Scientist: A lysine on one of the target's helices sits between a short strand and an acidic loop, facing a nanobody. The target is an Apple domain-containing protein from Araneoidea spiders, possibly just one domain of it.

Its sequence is: MILNRPFIFTDSPCHRQWSFDRIPGVQLFGYDDKPLSNIESRDVCLEKCNIEDSFVCRSARYDRLKKTCVLSRHDRRTAPEAFRKSLRQVEYLENQCVTGGKHVH

The starting nanobody is: QVQLQESGGGLVQAGGSLRLSCAASGSTFNIVITGWYRQAPGKQRELVAAIKRSGGIFYANSVKGRFTISRDNAANTVYLQMNSLKPEDTAVYYCNVEQRLPNGRFLSYWGQGTQVTVSS

The two are predicted to dock like this:
């Protein structure tokens, strides 16, 4: 069920631009498609994933201490074996607005 | 190294207009995307508009139809024309560029920001 909420200016699945699930302390190992440095915040990392058009950005990893944002064309469903606990203080960010039939619950 | 200088911010009444400039200097080779972000007090920095070297343009839904991003390649400058300004547009506006390095990695550079204040 997808509800259109044009009069609510809050985050919702794909309503405005993007929606991401955030899971701290885990990462997707080995699928670093676009590593970016000097990324100020998690929200900037999400925006970089949202505007990426050379591949479908399914997930990102943000490291707040290093200010790094790594974009990936993979996520938990496409590469479940790579999705594991990280020893680093990173955040896994999974795009909920992936075009082409990919959905997460 | 790339240095970015924003200018053009200030105080304006609602319904007014401002034009922001982001001048890039230094080693400006392979800048592939330039974007404008904004951050209001107590909020996270959000993307407003971006222009790719290829010419592709992105706008946040909140600014579509009101803001226009453009580029002057001869001046290494990207502009954000902001029309029909609302109090909700009040924020520090930051310029950001992505530079692709010869080794295939990307660096992101930020300007210092310019304040935009829209009064009712």
């Amino acid at each position: 069920m997808i509800l259109n909420r044009p009069f609510i200016f809050t985050d919702s699945p794909c309503h405005r631009q993007w929606s991401f699930d955030r899971i701290p302390g885990v990462q997707l190992f080995g699928y670093d498609d676009k590593p970016l440095s000097n990324i100020e915040s998690r929200d900037v990392c999400l925006e970089k994933c949202n505007i990426e058009d050379s591949f479908v950005c399914r997930s990102a990893r943000y490291d707040r201490l290093k200010k790094t944002c790594v974009l990936s064309r993979h996520d938990r469903r496409t590469a479940p074996e790579a999705f594991r606990k990280s020893l680093r203080q990173v955040e896994y960010l999974e795009n909920q607005c992936v075009t082409g039939g990919k959905h997460v619950h | 190294q790339v240095q970015l200088q924003e200018s053009g911010g200030g105080l304006v009444q609602a319904g007014g207009s401002l034009r922001l400039s982001c001048a890039a200097s230094g080693s400006t080779f392979n800048i592939v995307i330039t974007g404008w972000y904004r951050q209001a007090p107590g909020k996270q920095r959000e993307l407003v508009a971006a222009i790719k070297r290829s010419g592709g343009i992105f706008y946040a839904n909140s600014v579509k139809g009101r803001f226009t991003i453009s580029r002057d390649n001869a001046a290494n400058t990207v502009y954000l024309q902001m029309n029909s300004l609302k109090p909700e547009d009040t924020a520090v506006y930051y310029c950001n560029v992505e530079q692709r390095l010869p080794n295939g990695r990307f660096l992101s550079y930020w300007g210092q920001g310019t304040q935009v204040t829209v009064s009712s």

Colleague: That is target Lys48, counting sequentially along each chain rather than by an antibody scheme. The binder's CDR3 runs along the strand, while its framework covers the helix. All structures and binding effects here are computed, not measured in a laboratory.

Scientist: Binder Glu98, in CDR3, forms salt bridges with target Lys34 and Lys48 and rests against Leu36. Does Glu98 to Met give better affinity?

Colleague: No, predicted affinity is poorer, so the starting nanobody remains the working design. The variant has no reliable placement on the target. Methionine probably cannot replace a negative charge between lysines.

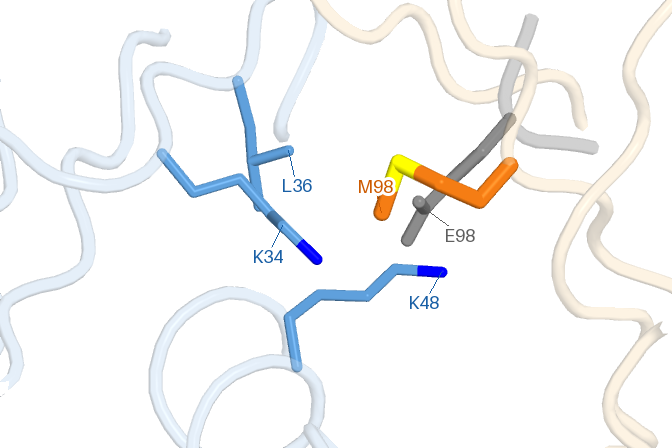
Glu98 to Met near Lys34, Leu36 and Lys48, with the old side chain gray, the new one orange and target residues blue. In every panel, a dashed line is a polar contact in that particular model; the text counts only contacts that most of the models share.

Scientist: Also in CDR3, Phe106 lies against target Lys34 and Leu36, and Ser108 hydrogen-bonds to Asn38. Both pair backbones with target Ser37. What is the impact of Phe106 to Tyr with Ser108 to Leu?

Colleague: Predicted binding strength increases greatly, and this becomes the working design. Tyr106 adds backbone pairing with target Pro35, Leu108 reaches Ile39 and Lys48, and binder Leu107 settles against Ser37, though binder Asn96 loses its bond to Lys48. A closer fit along the strand may explain the gain, but this variant cannot apportion the credit.

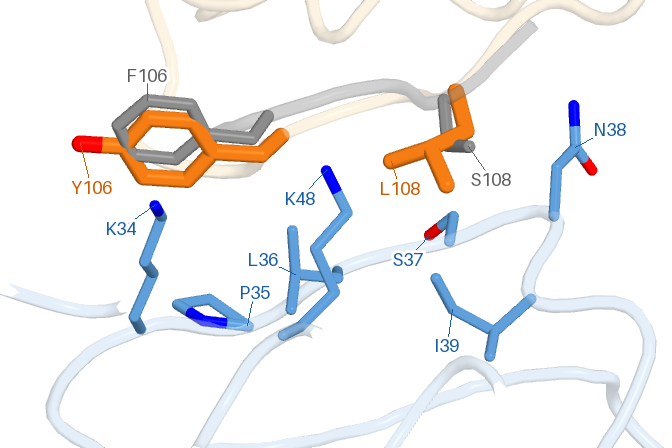
Phe106 to Tyr and Ser108 to Leu beside target Lys34 through Ile39 and Lys48.

Scientist: Phe58 in CDR2 contacts target Ile51, Gly104 in CDR3 grazes Pro35, and Leu108 holds Ser37 and Asn38. Does binding get worse or better with Phe58 to Trp, Gly104 to Thr and Leu108 to Val?

Colleague: Much worse, by prediction. Trp58 and Thr104 keep similar contacts, but Val108 loses the backbone pairing with target Ser37, and binder Leu107 leaves that residue too. A loosened strand is plausible, although any of these mutations could contribute.

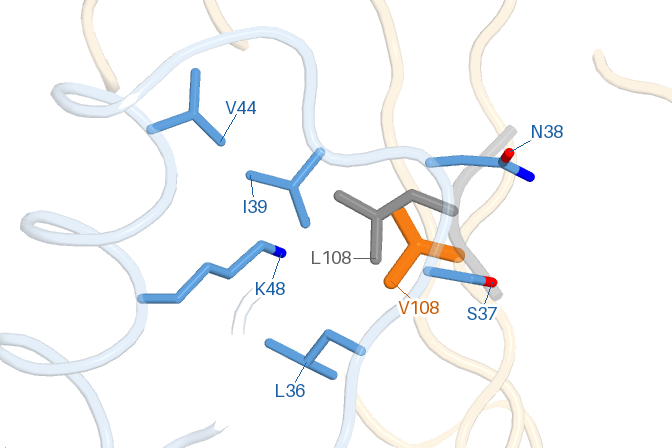
Leu108 to Val near target Leu36 through Ile39, Val44 and Lys48.

Scientist: Leu108's side chain nestles among target Asn38, Ile39 and Lys48. Does Leu108 to Trp alone improve affinity?

Colleague: No, computed affinity is far poorer, and no dependable complex emerges. The indole is probably too bulky for the space between strand and helix.

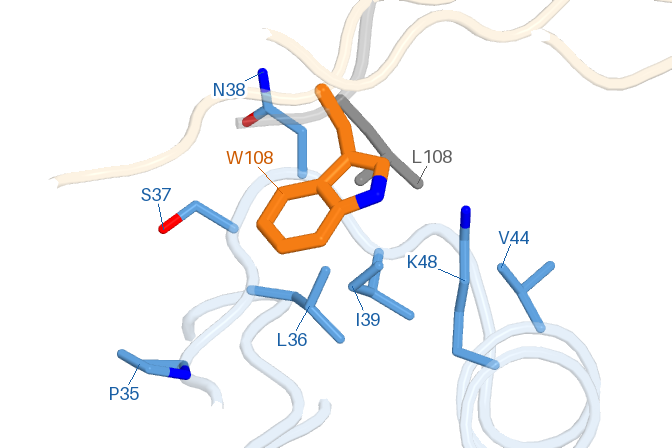
Leu108 to Trp, laid onto the earlier design's pose, near target Pro35 through Ile39, Val44 and Lys48.

Scientist: Ile33 in CDR1 only brushes target Lys48 and Ile51. How does Ile33 to Glu affect binding strength?

Colleague: It increases in the prediction, and Glu33 joins the working design. It forms a salt bridge with target Lys48, likely a better use of this position than a marginal hydrophobic contact. CDR2 adjusts too: binder Ser54 bonds to target Asp53, while binder Lys52 loses its salt bridge there, meets Ile51 and approaches the like-charged Lys34.

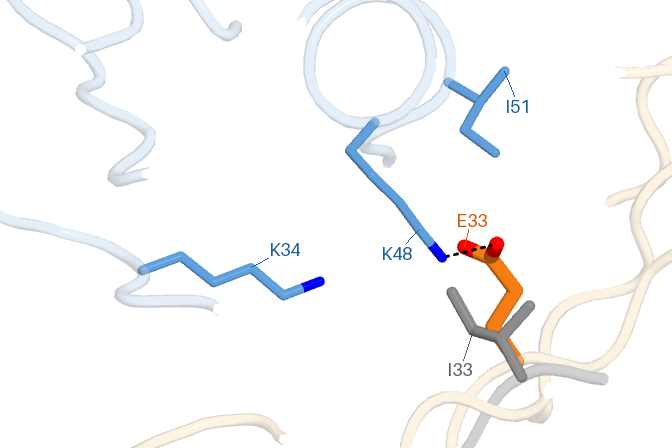
Ile33 to Glu with target Lys34, Lys48 and Ile51.

Scientist: Ala50 in CDR2 skims target Ile51, and Asn96 in CDR3 is again bonded to Lys48. Is binding worse or better with Ala50 to Asp and Asn96 to Leu?

Colleague: Much worse, the predictions say. Asp50 presses a charge against hydrophobic target Ile51, and Leu96 gives up Lys48 for a faint touch on Val44. Binder Ser54 also loses its bond. Either mismatch in polarity could be responsible.

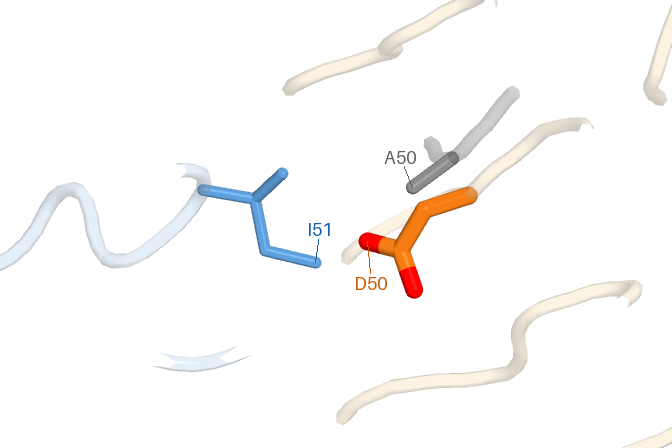
Ala50 to Asp beside target Ile51.

Scientist: Leu108 now contacts target Leu36, Asn38, Ile39 and Lys48. Does reverting Leu108 to Ser give better affinity?

Colleague: No, modelled affinity is about equal, so leucine stays. Ser108 sheds most of that packing but keeps the backbone bonds to target Ser37 and Asn38. Those seem to matter more than the side chain, provided it fits. This also suggests that Tyr106 supplied much of the earlier gain.

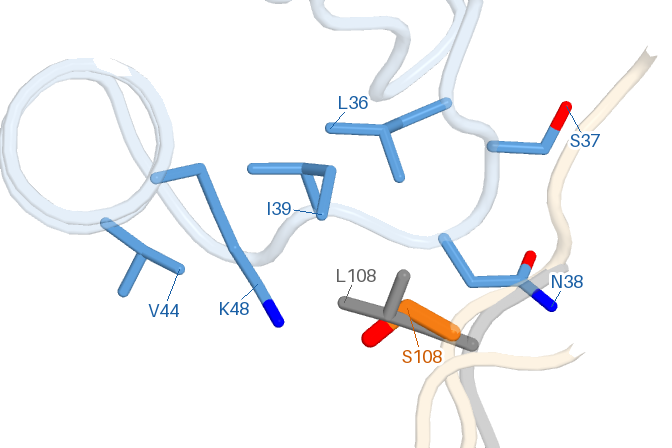
Leu108 to Ser near target Leu36 through Ile39, Val44 and Lys48.

Scientist: Binder Lys52 bonds to target Ile51's backbone and leans on Asp53, while Tyr106 covers Lys34 and Leu36. What do Lys52 to Arg and Tyr106 to Ile do?

Colleague: Predicted binding strength decreases sharply, with no trustworthy pose to inspect. Isoleucine may lack the flat surface that suits the strand, or arginine may crowd the CDR2 contact. The effects cannot be separated.

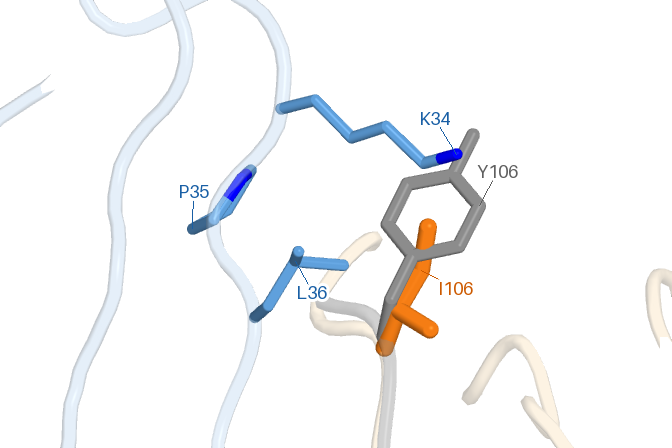
Tyr106 to Ile beside target Lys34, Pro35 and Leu36.

Scientist: Glu33 pairs with target Lys48, Ser54 with Asp53, and Phe58 sits on Ile51. Which way does binding go with Glu33 to Arg, Ser54 to Leu and Phe58 to Tyr?

Colleague: It is expected to be far worse, and the binder's position becomes uncertain. Arg33 would put a positive charge beside target Lys48, making it my main suspect, though it is not isolated.

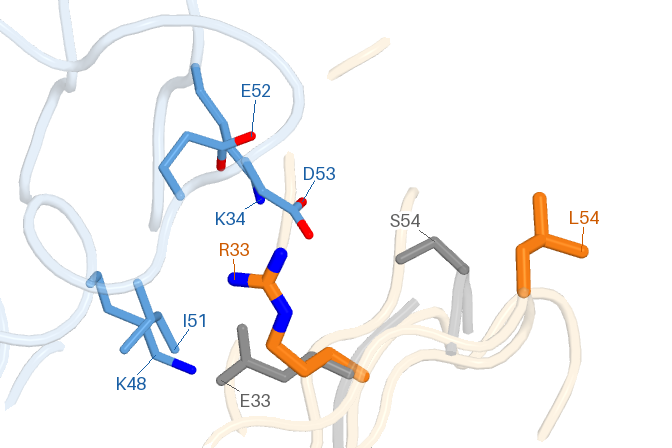
Glu33 to Arg and Ser54 to Leu near target Lys34, Lys48 and Ile51 through Asp53.

Scientist: Ser54's contact is that hydrogen bond to target Asp53. Does Ser54 to Phe alone raise affinity?

Colleague: No, predicted affinity is about the same, and serine is retained. Phe54 makes no consistent contact with the target, so the bond appears dispensable.

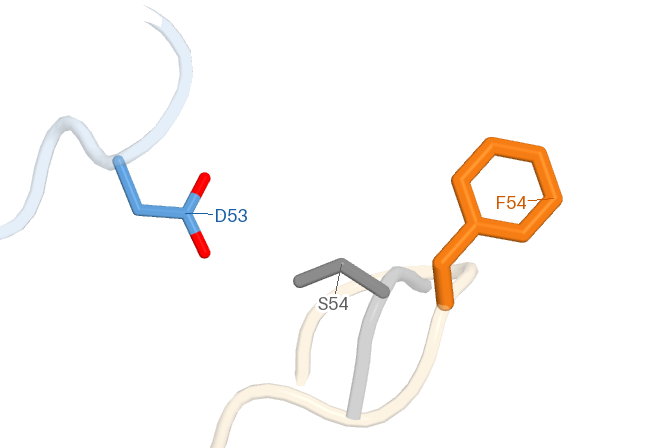
Ser54 to Phe near target Asp53.

Scientist: Take Glu33, on target Lys48, and Lys52, on Ile51 and Asp53. What is the effect of Glu33 to Met with Lys52 to Tyr?

Colleague: Computed binding strength falls steeply, and the variant finds no convincing pose. Methionine cannot form the salt bridge, which may matter, but the tyrosine could also be costly.

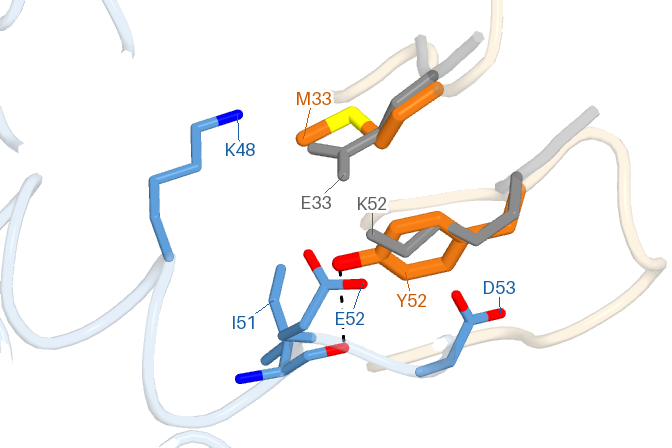
Glu33 to Met and Lys52 to Tyr near target Lys48 and Ile51 through Asp53.

Scientist: Keep Glu33, then. Beside Lys52, CDR2's Gly56 just grazes target Asp53. Is binding worse or better with Lys52 to Tyr and Gly56 to Ser?

Colleague: Much worse, according to the prediction. Yet Tyr52 keeps the backbone bond to target Ile51 and the packing on Ile51 and Asp53, and Ser56 still grazes Asp53. The contacts don't explain the loss. Perhaps the acidic loop prefers a positive neighbor, or CDR2 needs glycine's flexibility.

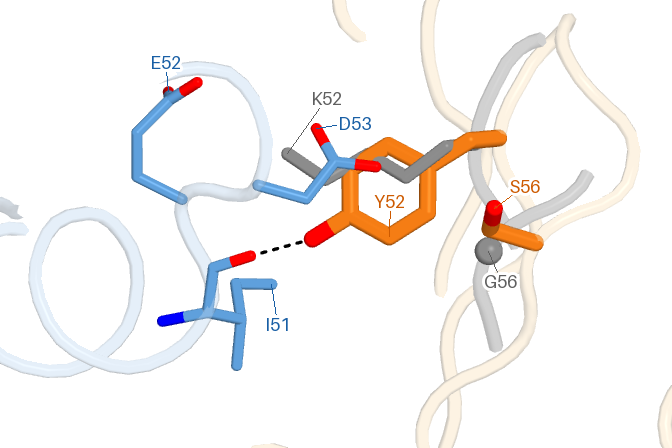
Lys52 to Tyr and Gly56 to Ser beside target Ile51, Glu52 and Asp53.

Scientist: Glu33 and Glu98 both engage target Lys48, and Glu98 also reaches Lys34 and Leu36. Do Glu33 to Leu and Glu98 to Asp give better affinity?

Colleague: No, predicted affinity is far poorer, without a credible binding arrangement. One acid is removed and the other shortened, so either change might weaken the hold on target Lys48.

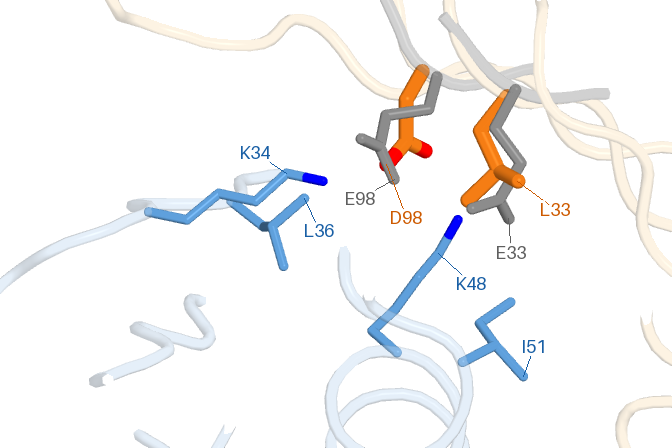
Glu33 to Leu and Glu98 to Asp, laid onto the earlier design's pose, near target Lys34, Leu36, Lys48 and Ile51.

Scientist: Within CDR3, Glu98 bridges those lysines, Leu107 contacts target Ser37 and Asn38, and Leu108 lies between strand and helix. What is the impact of Glu98 to Asp, Leu107 to Ile and Leu108 to Ser?

Colleague: Modelled binding strength increases, and all three enter the working design. Asp98 keeps target Lys48 and Leu36 but releases Lys34. Ile107 touches only lightly, and Ser108 preserves the backbone bonds. Binder Tyr106 gains a bond to target Ser37, and framework Arg45 meets Val44. The binder may seat better overall, though no single mutation earns the credit. Since Asp98 is tolerated here, Leu33 looks the likelier problem in the previous variant.

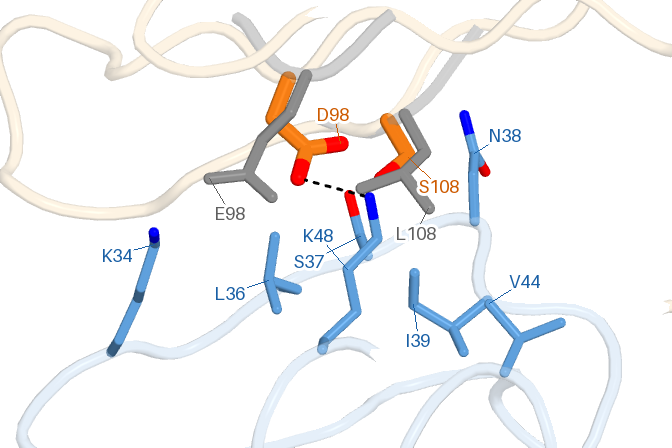
Glu98 to Asp and Leu108 to Ser near target Lys34, Leu36 through Ile39, Val44 and Lys48.

Scientist: Glu33 still forms its salt bridge with target Lys48. Does binding get worse or better with Glu33 to Asp?

Colleague: Most likely neither, by prediction, so Glu33 stays. Asp33 pairs with target Lys34 instead. Apparently either lysine can satisfy an acid here.

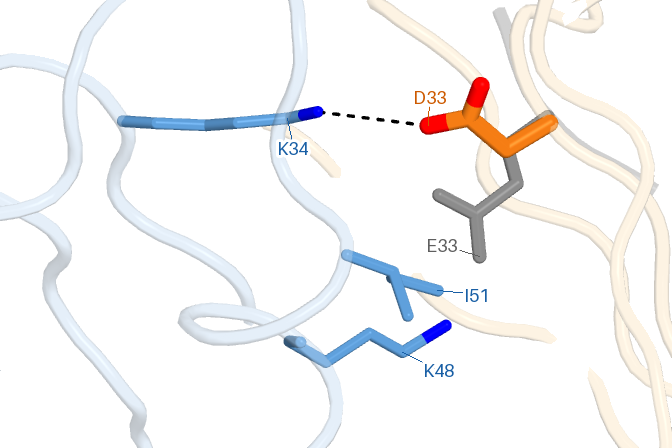
Glu33 to Asp with target Lys34, Lys48 and Ile51.

Scientist: Ala50 lightly touches target Ile51, Asp98 holds Lys48 and Leu36, and Tyr106 lines the strand. Do Ala50 to Pro, Asp98 to Thr and Tyr106 to Trp improve affinity?

Colleague: No, expected affinity is far poorer. Trp106 keeps tyrosine's contacts and Pro50 presses on target Ile51, but Thr98 offers Lys48 only a hydrogen bond. Framework Tyr37 and Arg45 lose target Glu47 and Val44, respectively. The missing charge fits the Met98 result, although proline could also distort the binder.

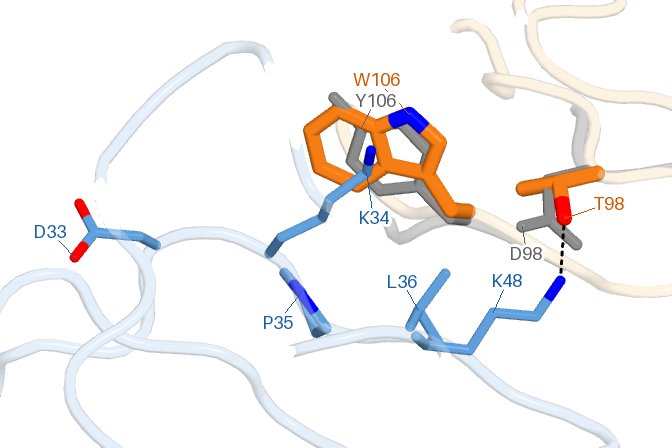
Asp98 to Thr and Tyr106 to Trp near target Asp33 through Leu36 and Lys48.

Scientist: Which design comes out best overall?

Colleague: The one carrying Ile33 to Glu, Glu98 to Asp, Phe106 to Tyr and Leu107 to Ile. It is predicted to bind far better than the start, with a confidently modelled interface.

Its sequence is: QVQLQESGGGLVQAGGSLRLSCAASGSTFNIVETGWYRQAPGKQRELVAAIKRSGGIFYANSVKGRFTISRDNAANTVYLQMNSLKPEDTAVYYCNVDQRLPNGRYISYWGQGTQVTVSS

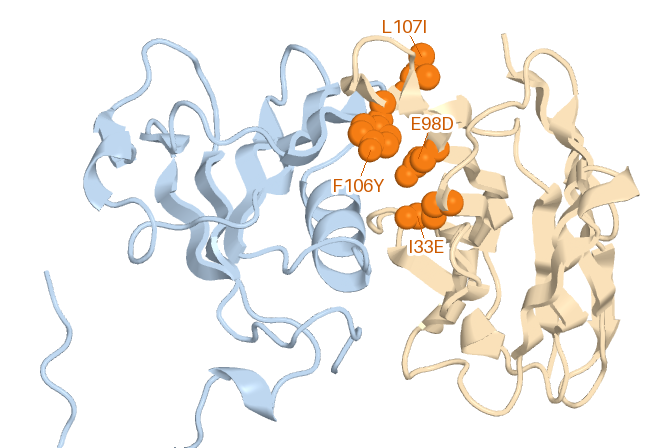
The whole final complex, with the target pale blue, the binder pale orange and side chains that differ from the start as orange spheres.

Scientist: So what does this target want from a binder?

Colleague: The predictions favor acids at binder positions 33 and 98, facing target Lys48 and Lys34, with polar Asn96 nearby. They favor CDR3 backbone pairing along target Pro35 to Asn38, with tyrosine at 106 and serine or leucine at 108. Binder Tyr37, Leu47, Phe58 and Trp110 cover the helix around target Val44, Glu47 and Ile51, though their individual contributions are untested. Binder position 54 looks permissive, while Lys52 is safest kept, since its replacements fared badly in every combination tried. The predictions argue against removing or reversing either acid's charge, putting tryptophan at 108, or disturbing the backbone pairing.